Editing a nanobody against a Hamiltosporidium DUF933 protein

The binder, a nanobody, covers a short strand and neighboring loops on its target, a DUF933 domain-containing protein from Hamiltosporidium. This surface mixes hydrophobic side chains with lysines. Every structure and binding effect described here is computed, and none has been measured.

Target sequence: MVRMGCGVLDLITYFTVGKDEVRSWKIRNKTLLPQAGGVIHTDFEKYFVAAEVFNYKDLHELGSEVEVRKKGKCYTKGKMYVVEDGDIIHFKFNAPKGGGGGKK

Starting nanobody: QVQLQESGGGLVQAGGSLRLSCAASGNISGDYDMGWYRQAPGKEREFVAGINSIDTTLYADSVKGRFTISRDNAKNTVYLQMNSLKPEDTAVYYCAVDIYRPGPESKIERYWGQGTQVTVSS

Residues are numbered sequentially along each chain, without an antibody numbering scheme. The starting nanobody is the best design so far until a trial displaces it.

Is the L58Y/Y100W/I108T variant predicted to bind more tightly or more loosely? Far more loosely. The binder's Leu58, in CDR2, lies against the target's Leu32, Lys79 and Met80. In CDR3, Tyr100 meets target Lys77, and Ile108 meets Thr76 and Lys77. The variant has no dependable pose, so its contacts are unknown. The larger rings may crowd the interface, and threonine offers less hydrophobic surface, but these effects cannot be separated.

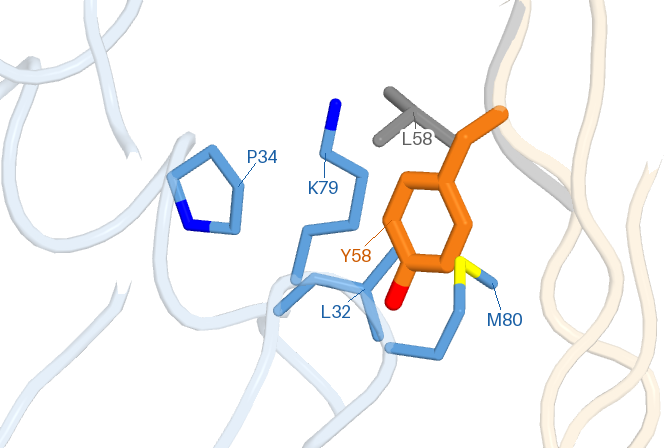
L58Y overlaid on the earlier pose near target Leu32, Lys79 and Met80, with the old side chain gray, the new one orange and target residues blue. In every panel, a dashed line is a polar contact in that particular model; the discussion ignores those that don't recur across predictions.

If the best design so far acquires D33Q/L58W/S106G, which way does predicted binding move? Sharply downward. The binder's Asp33, in CDR1, rests on target Met80, and its Ser106, in CDR3, on Tyr75. No reliable complex emerges. Tryptophan may be too bulky to replace Leu58 and glycine may loosen the loop, though the glutamine could also contribute.

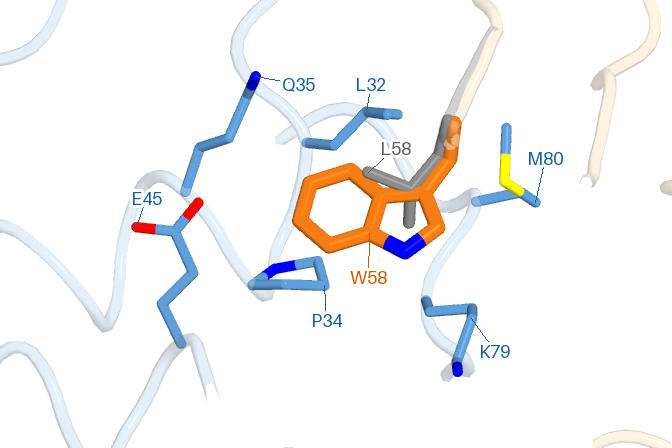
L58W overlaid on the earlier pose near target Leu32, Lys79 and Met80.

Is I108V a gain-of-affinity edit in the prediction? No, it reduces affinity. Valine is isoleucine minus one methyl group, yet the pose becomes uncertain. The binder probably needs the longer side chain to cover target Thr76 and Lys77.

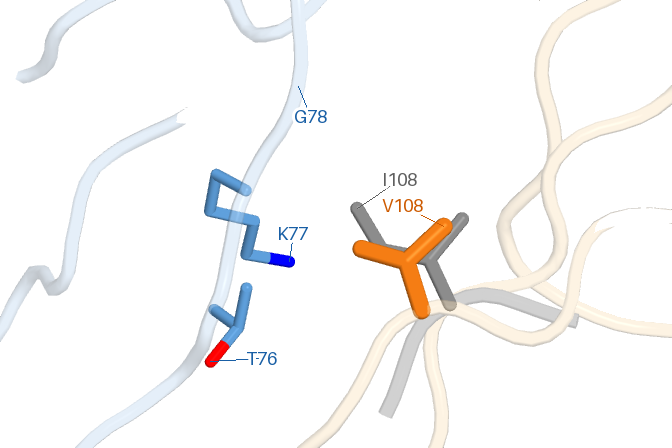
I108V beside target Thr76, Lys77 and Gly78.

Should Y100F/S106G/I108P be considered a predicted downgrade? Yes, a large one. All three edits affect binder residues facing the target strand from Tyr75 to Lys77. They remove two hydroxyls and introduce a proline, which restricts the backbone. A reshaped CDR3 is plausible, but there is no trustworthy pose to check.

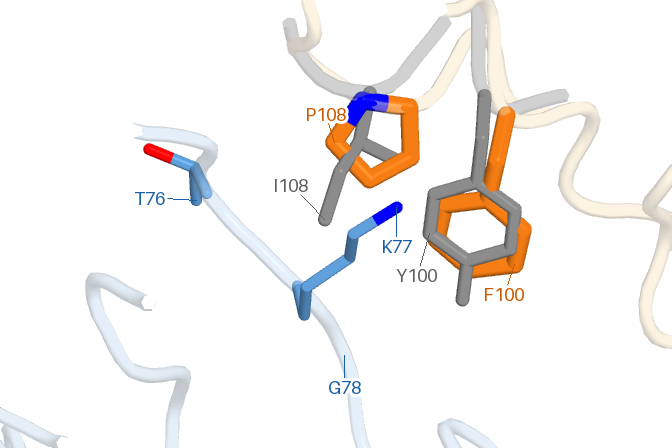
Y100F and I108P beside target Thr76, Lys77 and Gly78.

Is I51V/T56Q/L58R expected to strengthen the binder's hold? No, it gets much weaker, and the binder's placement is unclear. In CDR2, Ile51 only grazes target Met80, while Thr56 rests on Leu32. Glutamine and arginine would bring long polar groups to this hydrophobic patch, and the arginine might be repelled by target Lys79.

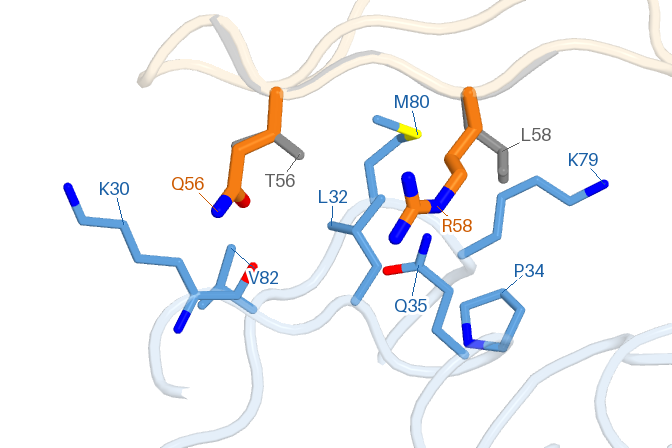
L58R and T56Q overlaid on the earlier pose near target Leu32, Lys79 and Met80.

Does L58S/G103N make a tighter or a looser binder in the model? A looser one, with no settled pose. The binder's Gly103, in CDR3, has no consistent contact to lose. Shrinking Leu58 to serine probably uncovers target Leu32, Lys79 and Met80, although asparagine could also disturb CDR3.

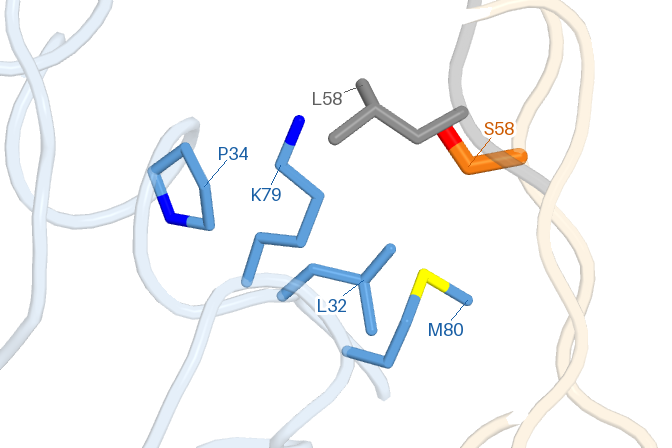
L58S beside target Leu32, Lys79 and Met80.

Suppose the best design so far takes on N52D: where does predicted binding go? Steeply down, and the pose becomes unreliable. The binder's Asn52, in CDR2, lies against target Met80 and hydrogen-bonds to its backbone. Aspartate has nearly the same shape but is charged and lacks the amide hydrogen donor, so losing that bond is a likely cause.

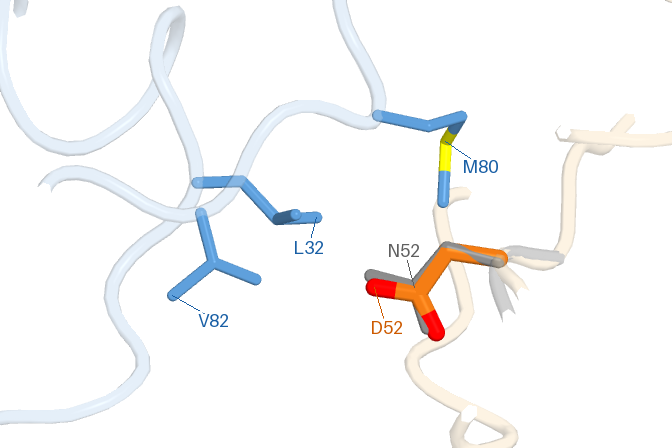
N52D overlaid on the earlier pose near target Leu32, Met80 and Val82.

Does N52L/S106K bring a computed gain in affinity? No, it brings a large loss and no credible complex. Leucine's side chain cannot reproduce the hydrogen bond from binder Asn52 to target Met80. Lysine also puts a long, positive side chain where the small Ser106 meets target Tyr75, so either edit could be responsible.

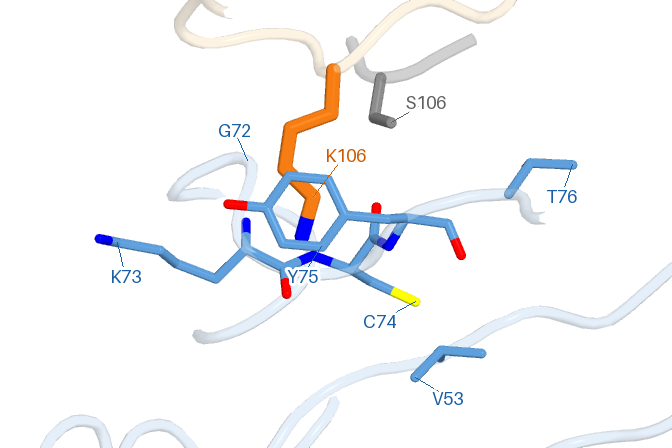
S106K overlaid on the earlier pose near target Lys73, Cys74, Tyr75 and Thr76.

Would Y100R count as a step down in predicted binding? Yes, a long step, leaving the binder without a clear pose. Its Tyr100 lies against target Lys77, and an aromatic ring is a good partner for a lysine's hydrocarbon stem. Arginine removes the ring and presumably sets one positive charge against another.

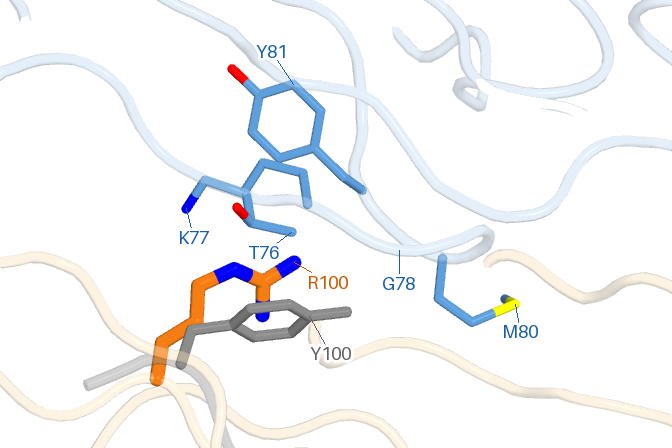
Y100R overlaid on the earlier pose near target Lys77, Gly78 and Tyr81.

Does N52V/S106N/I108E firm up the modelled hold on the target? No, it weakens it greatly. Valine cannot make the side-chain bond to target Met80, and asparagine adds bulk beside Tyr75. Glutamate could in principle pair with target Lys77, but it gives up the hydrophobic bulk of Ile108. With the pose unresolved, there is no evidence of such a pairing.

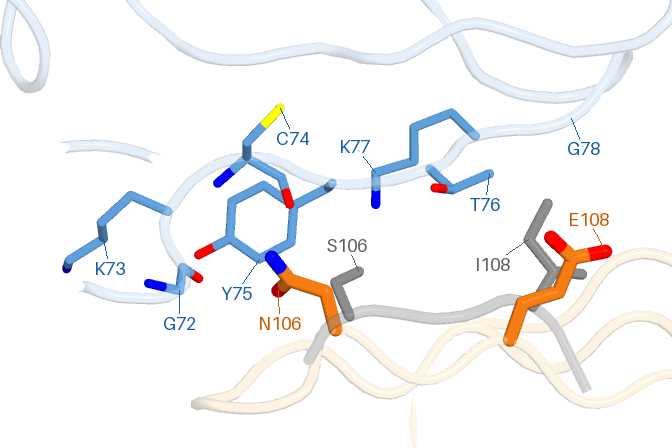
I108E and S106N overlaid on the earlier pose near target Tyr75, Thr76 and Lys77.

Is the T56I variant a tighter or a looser binder by prediction? Tighter. The binder's Thr56 rests on target Leu32, whereas Ile56 keeps that contact and also reaches Lys30. Isoleucine branches like threonine but is longer and nonpolar, which probably suits both the leucine and the lysine's stem. T56I is carried forward in the best design so far.

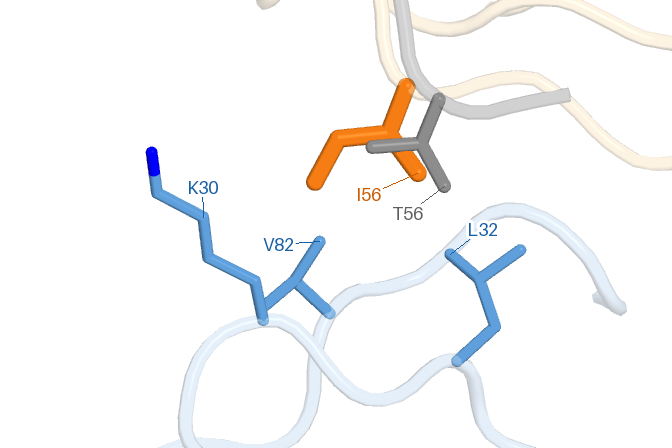
T56I beside target Lys30, Leu32 and Val82.

If this design now acquires I108V, which direction does computed binding take? Downward. This time the pose is clear enough to read: the binder's Val108 still touches target Thr76 but loses Lys77. That supports the earlier inference that isoleucine's extra reach matters.

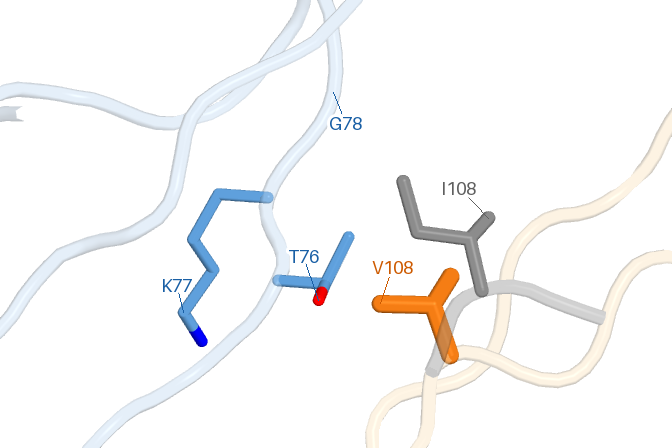
I108V beside target Thr76, Lys77 and Gly78.

Is D33E/G103Y predicted to raise affinity? No, it lowers it greatly, and no firm pose remains. Glutamate lengthens the binder's charged side chain beside target Met80. Tyrosine puts a large ring where Gly103 now just brushes target Gly72. Either could fit poorly.

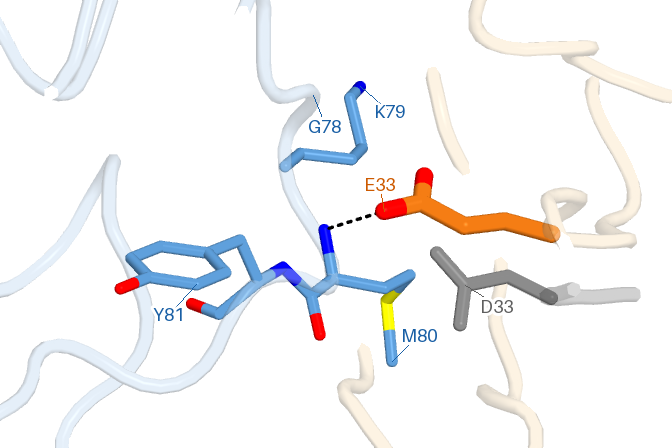
D33E beside target Gly78, Lys79, Met80 and Tyr81.

Should D33V/P102G/G103S be regarded as a downgrade in the model? No, an upgrade. The binder's Val33 keeps the contact with target Met80, now with a nonpolar side chain. Pro102 has no lasting contact, while Gly102 lightly touches target Gly72, Cys74 and Tyr75. The binder's Ser103 settles against Cys74 and the helix residue Arg69, hydrogen-bonding to the backbone of each, and its own backbone also bonds with that of Cys74.

Elsewhere, binder Tyr100 gains contact with target Gly78 and Tyr81, and Ser106 exchanges a hydrogen bond to the backbone of Thr76 for one to its side chain. Removing the proline may let CDR3 settle into this arrangement, but no edit can be credited alone. All three join T56I in the best design so far.

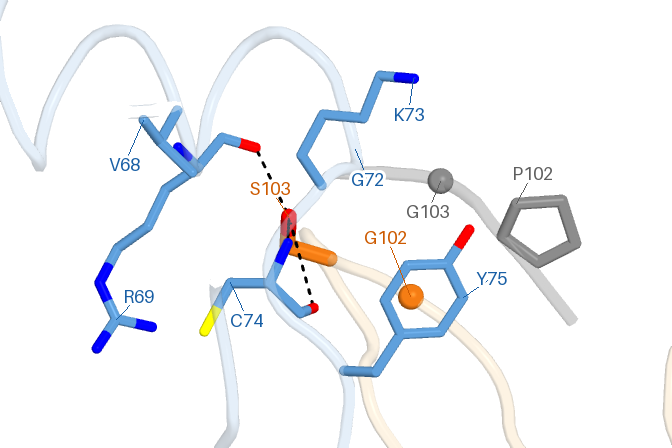
G103S and P102G near target Arg69, Gly72, Cys74 and Tyr75, with the old binder overlaid on the new pose.

Is Y100R/S103Q expected to tighten the binder's grip? No, the grip becomes far weaker and the pose doubtful. Arginine replaces the ring lying on target Lys77, Gly78 and Tyr81, while glutamine may be too long for serine's place beside Arg69 and Cys74. Y100R was already costly alone, so the effect of S103Q remains unknown.

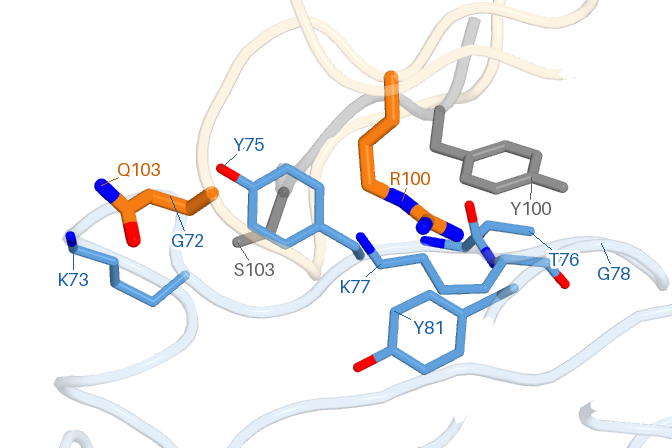
Y100R and S103Q overlaid on the earlier pose near target Gly72, Lys77, Gly78 and Tyr81.

Does E105D/K107R give tighter or looser predicted binding? Tighter. Both CDR3 edits preserve charge. Binder position 105 makes no stable contact before or after, and position 107 only skims target Thr76, so their own contacts do not explain the gain. Elsewhere, binder Asp31 forms a salt bridge with target Lys77, and Tyr100 gains a hydrogen bond to the backbone of Gly78, suggesting an indirect effect on the loops. Both edits are kept.

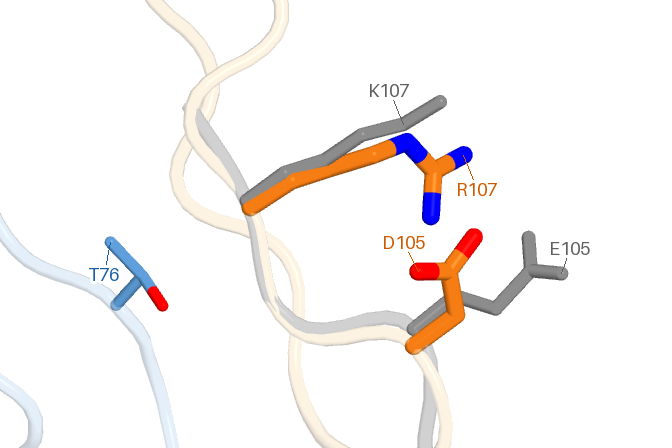
K107R and E105D with target Thr76.

The best design overall carries D33V/T56I/P102G/G103S/E105D/K107R. It is predicted to bind far better than the starting nanobody, with moderate confidence in the modelled interface.

Final nanobody: QVQLQESGGGLVQAGGSLRLSCAASGNISGDYVMGWYRQAPGKEREFVAGINSIDITLYADSVKGRFTISRDNAKNTVYLQMNSLKPEDTAVYYCAVDIYRGSPDSRIERYWGQGTQVTVSS

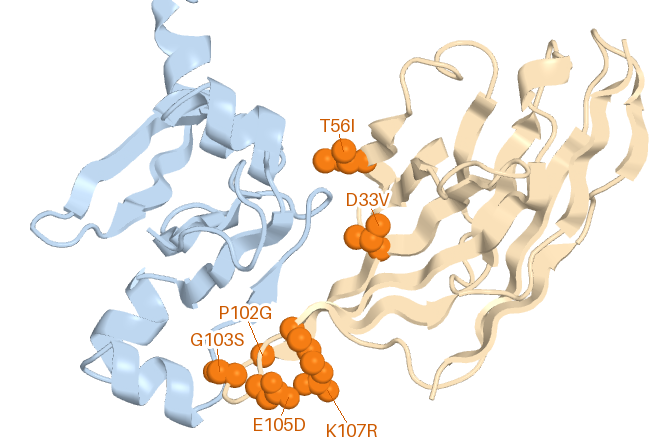
The final complex, with the target pale blue, the binder pale orange and side chains that differ from the start as orange spheres.

Around the target's Lys30, Leu32, Lys79 and Met80, the predictions favor hydrophobic cover. Binder Ile56 has the clearest support, accompanied by Val33, Leu58 and the framework's Phe47. Among them, position 52 appears to need asparagine's amide for the backbone of Met80.

Along the target strand, they favor an aromatic Tyr100 and the full reach of Ile108 against Lys77, with Asp31 supplying the opposite charge. The small, polar Ser103 and Ser106 hydrogen-bond to target Arg69, Cys74 and Thr76, and the backbone of binder Arg101 also bonds with that of Thr76.

The predictions argue most directly against aspartate at binder position 52, arginine at 100 and valine at 108. Replacing Leu58 or Ser106, or putting a large side chain at 103, also looks unfavorable, though those edits appear only in combinations.